# Substitutions in a minibinder against a type II toxin

The starting design was a 63-residue helical minibinder set against a type II toxin from Pseudomonadota. All structures and binding outcomes here were computed, and none was tested by experiment.

Target sequence: MAEETPPPRVAPTVKSAPRIRQVYWCKLPDDAQLPEFWKTRPVLIMSLKTTLHGKVTVLPFSTKSQPDNPHAYPMQSPLQAKQAWVICDHLMTVAVSRLSPPGRVIPRISEADFEHIKERALKNLPY

Starting binder sequence: HEAEEAAIGPGERLSPVQSNRIMVMLQDAGMSQDESDRVMDRLEKMTARRAFRAARRRRRRLQ

Folding the sequences together gives this model.
């Protein structure tokens, strides 16, 4: 008999399945270890075929300057209205329940920015 | 309307903040998320074409 109890299922607060190019607030796990990302920060939706009660693959934004990071894509944060960087080598998969609504509307980054971000993210994979 | 005029500058790409503001105004006026996304995609394409034409004109002057 297993002694471990699975973690609780948490109901999502977003109202619809997240879609690519959208940006949400994401509460990262409390047990993160550096250099993993932590705290609540904006994330960009990278995965297709999402469901409200499932999981998504995302890339985080950072507002900390990235002068020596070739994987960082500079752009203005849709949620924080200031300069940010998408950290393209930091793909994460999180439960949709970790996402919070970004506001009254759901921001969606431009196709041009998204194409650049995808290109940088792919450079960290074996293709 | 004023939101569209404010967001479309000559030859300028829309910033994420400008895009979000336009989207808020469109949805406050009754557009769905999907409809406003399509409008934003069209605005992005129109703005890119204007910027491209302006850059070509500038390059020709410098030659």
């Amino acid at each position: 008999m297993a002694e471990e109890t699975p973690p609780p299922r948490v109901a999502p607060t977003v109202k619809s399945a997240p879609r690519i190019r959208q940006v949400y607030w994401c509460k990262l796990p409390d047990d993160a270890q550096l250099p993993e990302f932590w705290k609540t920060r904006p994330v960009l939706i990278m995965s297709l075929k999402t469901t409200l009660h499932g999981k998504v693959t995302v890339l985080p934004f950072s507002t900390k300057s990235q002068p020596d990071n070739p994987h960082a894509y500079p752009m203005q944060s849709p949620l924080q209205a200031k300069q940010a960087w998408v950290i393209c080598d930091h793909l994460m998969t999180v439960a949709v329940s970790r996402l919070s609504p970004p506001g009254r509307v759901i921001p969606r980054i431009s196709e041009a920015d998204f194409e650049h971000i995808k290109e940088r993210a792919l450079k960290n994979l074996p293709y | 309307h004023e939101a569209e005029e404010a967001a479309i500058g000559p030859g300028e790409r829309l910033s994420p903040v400008q895009s979000n503001r336009i989207m808020v105004m469109l949805q406050d006026a009754g557009m769905s998320q999907d409809e406003s996304d399509r409008v934003m995609d069209r605005l992005e394409k129109m703005t890119a074409r204007r910027a491209f034409r302006a850059a070509r004109r500038r390059r020709r002057r410098l030659q």

The binder met the target through two helices. On helix 2, Pro16 lay against target Gln76 and Pro78, and Val17 against target Ala81. Binder Met23, Val24 and Gln27 gathered around target Val105, while Asp28 paired with target Arg104. On helix 3, Gln33 hydrogen-bonded to the backbone of target Ile106, and the acidic Asp34, Asp37, Asp41 and Glu44 faced target Arg19, Arg21 and Arg108.

## Variant 1: p.Val24Ala and p.Gln33Phe

With p.Val24Ala and p.Gln33Phe applied, predicted binding was reduced relative to the starting design, which remained the current lead. The variant could not be placed reliably. Alanine offers less surface to target Val105, and a phenylalanine side chain cannot hydrogen-bond to target Ile106, so either change could have been responsible.

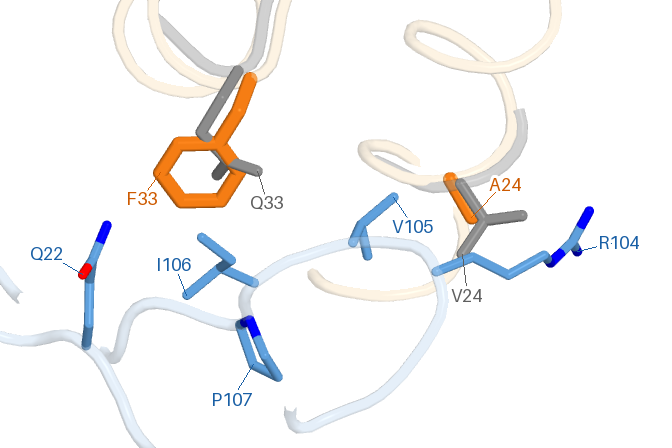
Substitutions p.Val24Ala and p.Gln33Phe laid onto the earlier pose, with old side chains gray, new ones orange, and target residues including Val105 and Ile106 blue. Dashes in these pictures mark polar contacts in a single prediction; some don't hold up in repeat predictions, and the text doesn't count them.

## Variant 2: p.Met23Gln

For p.Met23Gln, predicted affinity worsened. Binder Met23 had rested against target Val105, and with glutamine the binding geometry became uncertain. A polar amide may have weakened a hydrophobic contact on which this early interface depended.

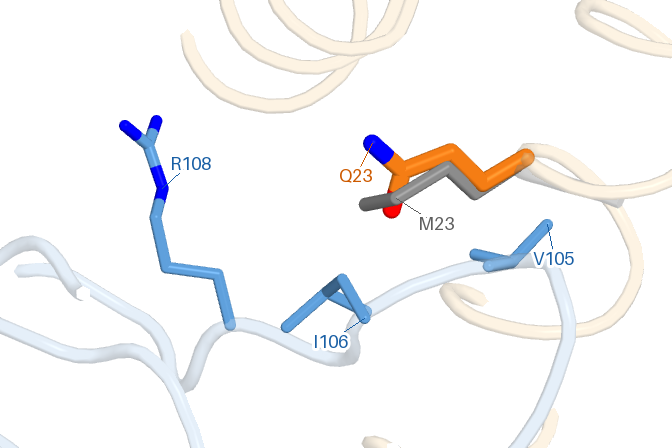
Substitution p.Met23Gln beside target Val105, Ile106 and Arg108.

## Variant 3: p.Glu44Met

After p.Glu44Met, the binder showed a computed loss in affinity relative to the current lead. Glu44 had formed a salt bridge with target Arg21 and touched target Ser110. No dependable pose emerged, but removing a negative charge opposite an arginine was a likely cost.

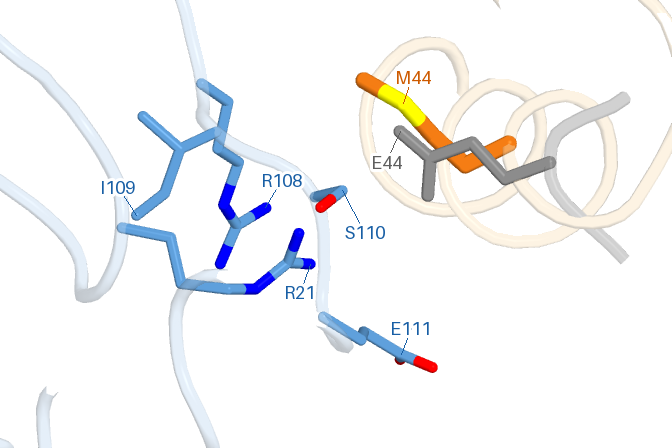
Substitution p.Glu44Met with target Arg21, Arg108 and Ser110.

## Variant 4: p.Asp28Met

Next came p.Asp28Met, which lowered modelled affinity. Binder Asp28 had paired with target Arg104, something neutral methionine cannot do. That explanation remained an inference, because the variant's position on the target was unresolved.

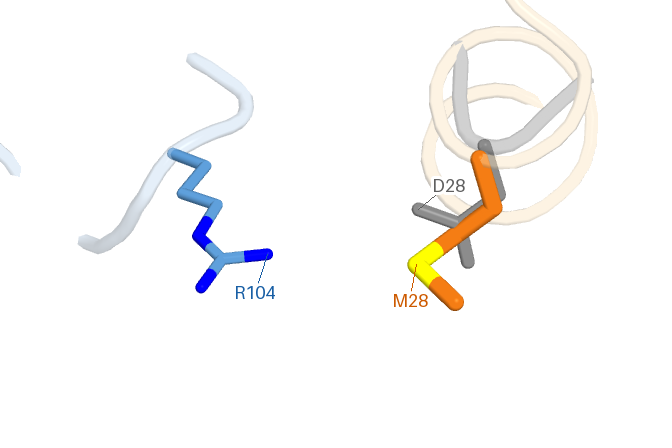
Substitution p.Asp28Met near target Arg104.

## Variant 5: p.Arg13Lys and p.Gln33Met

The predicted interface after p.Arg13Lys and p.Gln33Met was less stable. Binder Arg13, in a loop, had only grazed target Ala112, whereas Gln33 had hydrogen-bonded to target Ile106. Losing that bond was a plausible cause, though the substitutions were not separated and their new contacts were unclear.

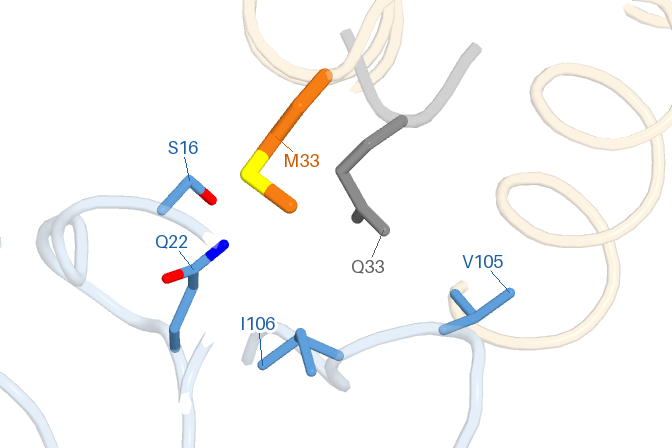
Substitution p.Gln33Met with target Ser16, Gln22, Val105 and Ile106.

## Variant 6: p.Asn20His

According to the prediction, the p.Asn20His variant bound better than the current lead. Asn20, on helix 2, had scarcely reached target Val105 and Pro107, but histidine packed against both. Its larger, flat ring probably filled space over these nonpolar side chains. The variant became the current lead.

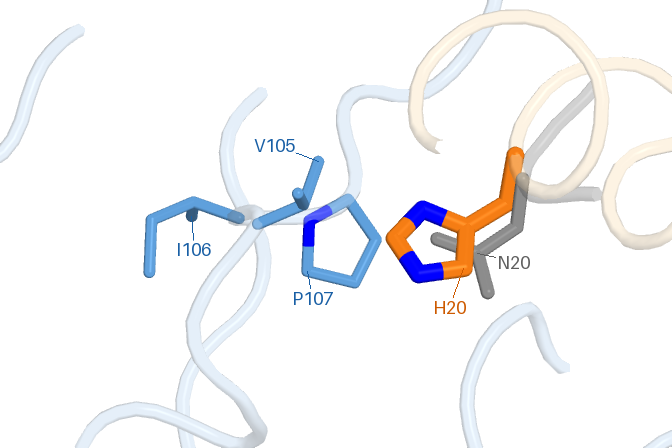
Substitution p.Asn20His beside target Val105, Ile106 and Pro107.

## Variant 7: p.Val24Ala and p.Gln33Asn

With p.Val24Ala and p.Gln33Asn applied, predicted binding was sharply reduced. In the current lead, Val24 sat against target Val105, while Gln33 only brushed target Val105 and Ile106. The variant had no trustworthy pose. Shortening both side chains may have left this patch poorly covered, but their separate effects were unknown.

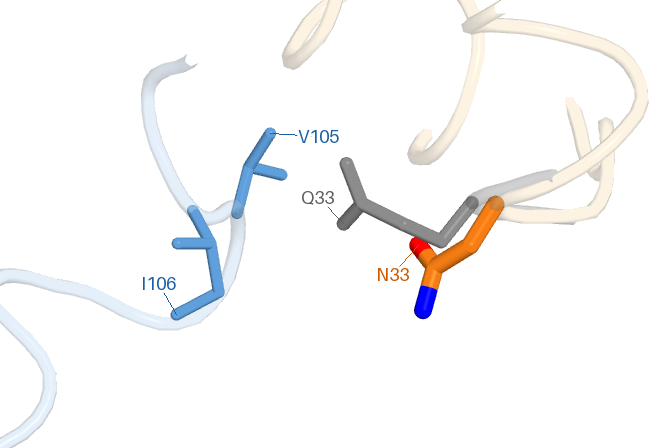
Substitution p.Gln33Asn laid onto the earlier pose, with target Val105 and Ile106.

## Variant 8: p.Gln27Leu

For p.Gln27Leu, computed affinity worsened. Binder Gln27 had leaned on target Val105, a seemingly suitable neighbour for leucine. The new complex was too uncertain for its contacts to explain the loss.

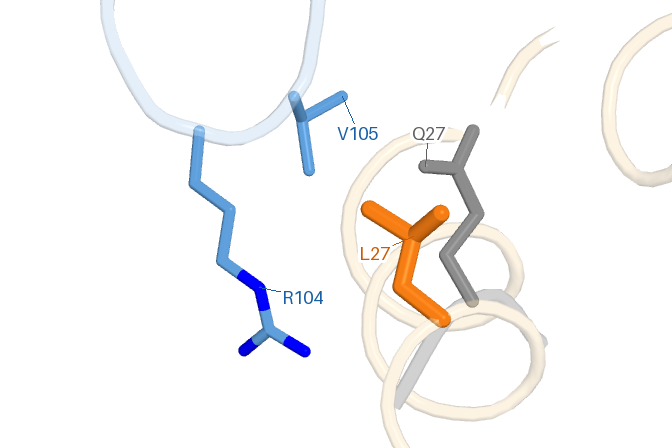
Substitution p.Gln27Leu near target Arg104 and Val105.

## Variant 9: p.His20Glu

After p.His20Glu, the binder showed a large predicted loss in affinity. The ring that had covered target Val105 and Pro107 was gone, and no clear binding mode remained. A carboxylate is costly to strip of water, which probably made it a poor match for this nonpolar surface.

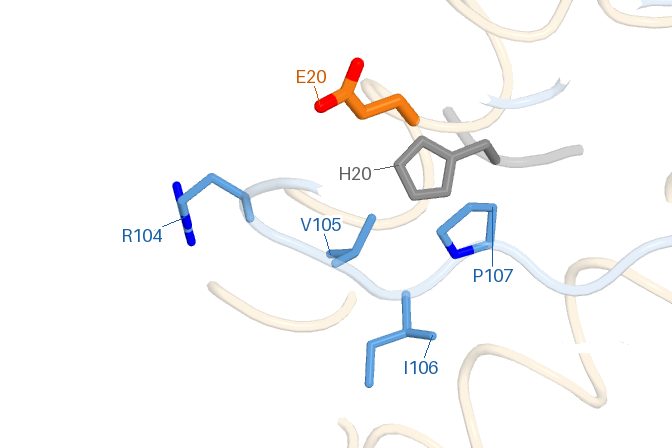
Substitution p.His20Glu with target Arg104 through Pro107.

## Variant 10: p.Val24Met

The next substitution, p.Val24Met, lowered expected affinity relative to the current lead. Binder Val24 had fitted against target Val105, while methionine's contacts could not be established. Since both variants carrying alanine here also fared worse, valine's size may have suited the site, although those variants included other changes.

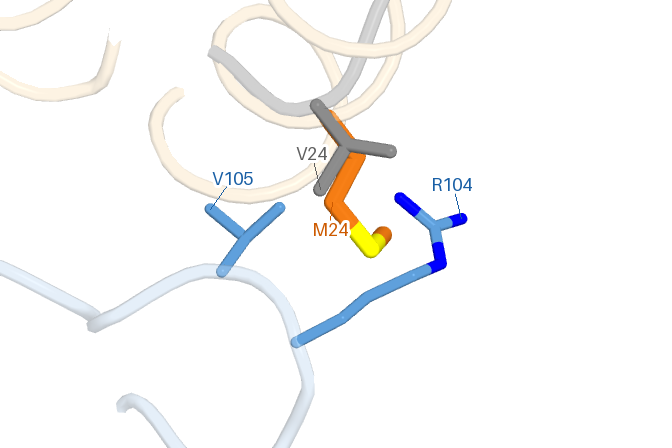
Substitution p.Val24Met beside target Arg104 and Val105.

## Variant 11: p.Pro16Thr

The modelled interface after p.Pro16Thr was far more stable. Binder Pro16 had lain on target Gln76 and Pro78. Threonine instead packed against target Met75 and Ile109, and hydrogen-bonded to target Asp113 and to both the backbone and side chain of target Ser110. Its methyl and hydroxyl groups apparently suited a mixed site where proline could donate no hydrogen bond.

Elsewhere, binder Arg13 gained contact with target Ala112 and a salt bridge to target Glu115, and target Arg108 traded a bridge with binder Asp37 for one with Glu44. Binder Val17 left target Ala81, and Glu44 left target Ser110. This variant, carrying Thr16 and His20, became the current lead.

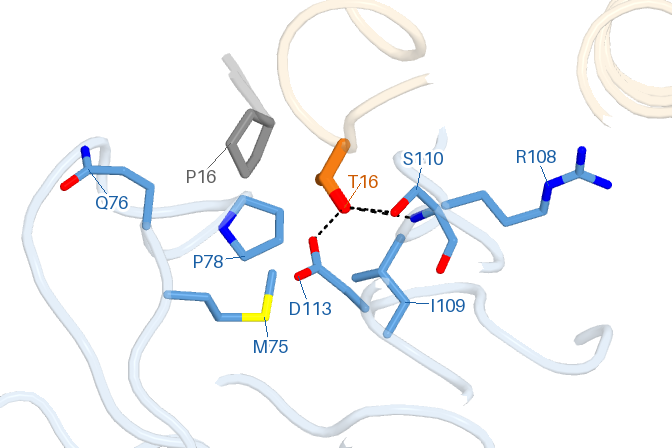
Substitution p.Pro16Thr with target Met75, Gln76, Pro78, Ile109, Ser110 and Asp113.

## Variant 12: p.Met23Gln and p.Arg58Leu

According to the prediction, the variant with p.Met23Gln and p.Arg58Leu bound about as well as the current lead, and it was not kept. Binder Gln23 preserved the contact with target Val105 and added a hydrogen bond to the backbone of target Ile106. Position 58, on helix 4, had no lasting target contact in either form. Binder Arg13 lost target Ala112 and Glu115, and Asp41 lost its bridge to target Arg21, so gains and losses may have cancelled.

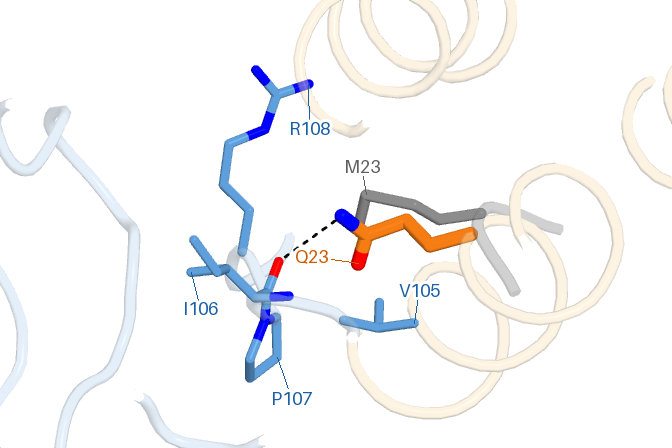
Substitution p.Met23Gln with target Val105 through Arg108.

## Variant 13: p.Val17Met

With p.Val17Met applied, predicted binding was roughly maintained. Binder Val17 had no persistent partner, whereas the longer methionine reached target Gln76 and Pro78. The added packing brought no clear benefit, and the current lead stood.

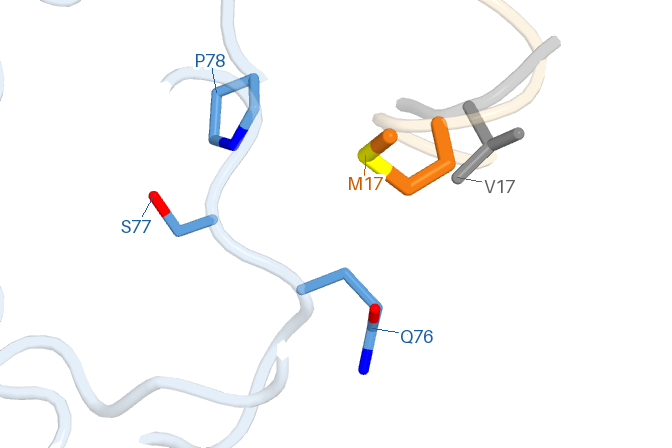
Substitution p.Val17Met beside target Gln76, Ser77 and Pro78.

## Variant 14: p.Arg13Met and p.Glu44Ser

For p.Arg13Met with p.Glu44Ser, predicted affinity worsened greatly. Binder Met13 kept neither arginine's contact with target Ala112 nor its bridge to target Glu115. Binder Glu44 had bridged target Arg21 and Arg108 and hydrogen-bonded to the backbone of target Glu111, despite their like charges. Serine merely skimmed that glutamate.

Binder Thr16 also lost a hydrogen bond to target Ser110, and binder Asp41 came near the negative charge of target Glu111. Lost charge pairing probably drove the decline, though neither substitution could be singled out.

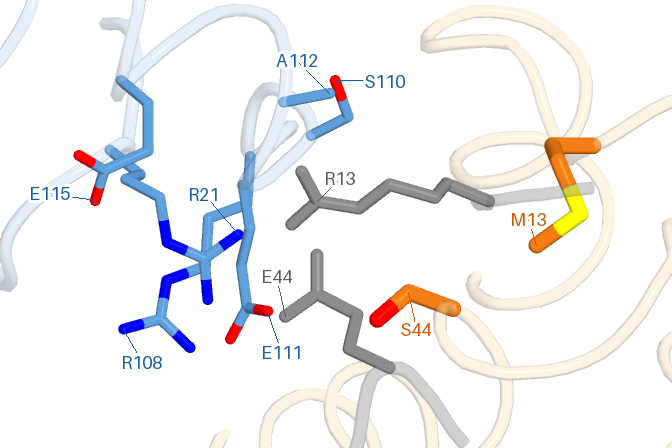
Substitutions p.Arg13Met and p.Glu44Ser with target Arg21, Arg108, Glu111, Ala112 and Glu115.

## Variant 15: p.Val17Met and p.Arg58Leu

Taken together, p.Val17Met and p.Arg58Leu raised computed affinity, and both entered the current lead. Binder Met17 again reached target Gln76 and Pro78, while position 58 still made no steady contact. Binder Thr16 added packing against target Pro78, and Lys45 gained a salt bridge to target Glu111. Because p.Val17Met alone had been neutral, Leu58 apparently contributed in this combination, but the contacts did not show how.

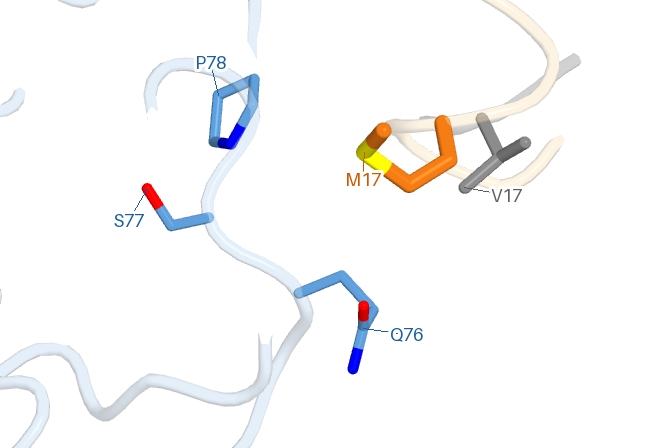
Substitution p.Val17Met with target Gln76, Ser77 and Pro78.

## Variant 16: p.Leu14Ile

The predicted interface after p.Leu14Ile was about as stable as before. Leu14, in a binder loop, had lightly touched target Ser110 and Ala112, and isoleucine grazed only the serine. A conservative exchange at the periphery presumably mattered little, and leucine was retained.

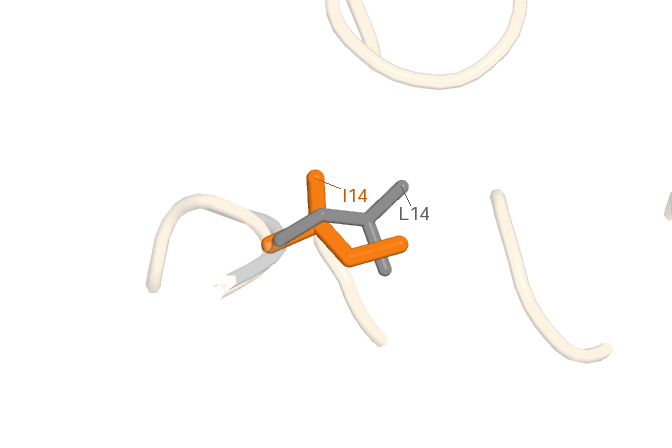
Substitution p.Leu14Ile, with no target residue near enough to be drawn.

## Variant 17: p.Met23Val and p.Glu44Ser

According to the prediction, the variant with p.Met23Val and p.Glu44Ser bound far worse than the current lead. It could not be positioned with confidence. Valine may have fallen short of target Val105, which Met23 had reached, and serine could not replace the bridges to target Arg21 and Arg108. Both variants containing Ser44 had fallen steeply, which cast suspicion on it without isolating it.

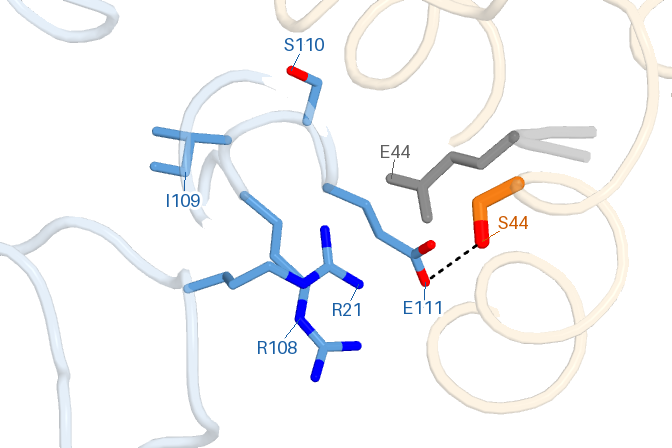
Substitution p.Glu44Ser near target Arg21, Arg108 and Glu111.

## Variant 18: p.Gln27Asp

With p.Gln27Asp applied, modelled binding was reduced. Aspartate kept glutamine's contact with target Val105 and added packing and a salt bridge with target Arg104. However, binder Asp28 lost its own bridge to that arginine, and Arg13 lost target Ala112 and Glu115. The new charge pair seemed only to displace an existing one while contacts elsewhere suffered.

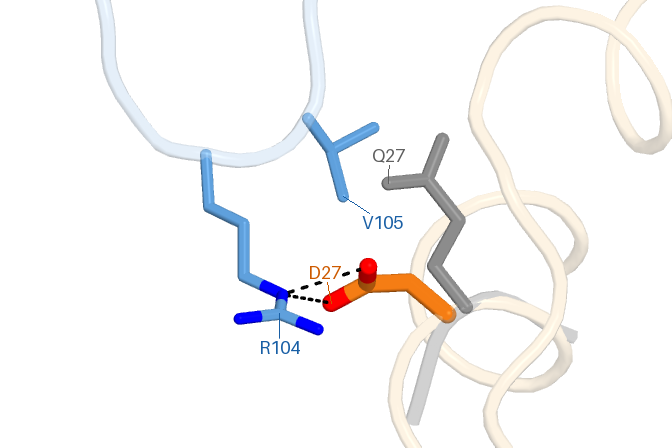
Substitution p.Gln27Asp beside target Arg104 and Val105.

## Variant 19: p.Gln27Leu

For p.Gln27Leu, now made on the updated lead, predicted affinity worsened again. Leucine rested against target Val105 just as glutamine had, so the contacts left the loss unexplained.

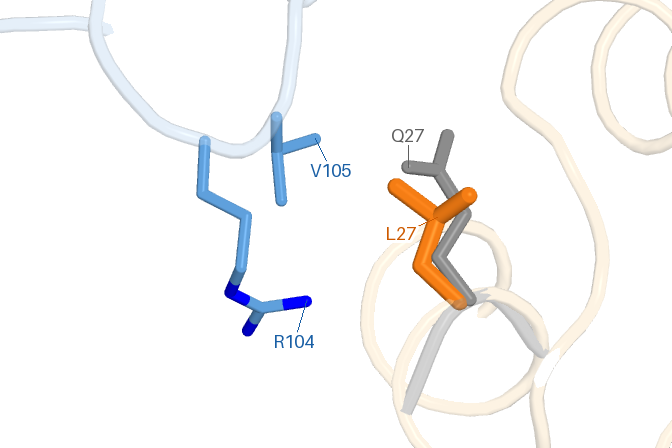
Substitution p.Gln27Leu with target Arg104 and Val105.

## The resulting design

The best design was variant 15, carrying p.Pro16Thr, p.Val17Met, p.Asn20His and p.Arg58Leu. Its interface was modelled with confidence, and its predicted binding was far better than the starting design's.

Final binder sequence: HEAEEAAIGPGERLSTMQSHRIMVMLQDAGMSQDESDRVMDRLEKMTARRAFRAARRLRRRLQ

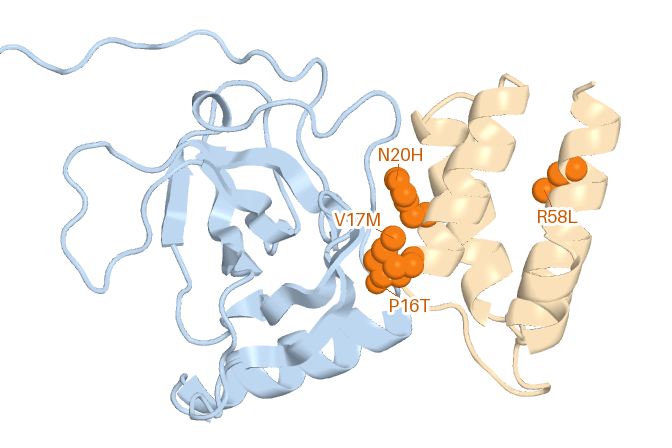
The whole final complex, with the target pale blue, the binder pale orange, and side chains that differ from the start as orange spheres.

## What this target wants from a binder

On helix 2, the predictions favored a small hydrogen-bonding residue, Thr16, at the mixed site formed by target Met75, Ile109, Ser110 and Asp113, and a ring, His20, over target Val105 and Pro107. Target Val105 was best surrounded by a long side chain at binder position 23, compact valine at 24 and glutamine at 27. Binder Met17 reached target Gln76 and Pro78 but helped only alongside Leu58. Binder Gln33 supplied an amide for the backbone of target Ile106, though it was never changed alone.

Around this packing, the predictions favored complementary charges. Binder Asp28 faced target Arg104, and the helix 3 acids, notably Glu44, met the basic patch of target Arg19, Arg21 and Arg108. Binder Arg13 and Lys45 met the acidic patch of target Glu111 and Glu115.

The predictions argued against removing the binder's acids at 28 or 44, placing an acid at 20 or 27, resizing Val24, or using leucine at 27. An added contact was not enough in itself, particularly when existing ones were lost in exchange.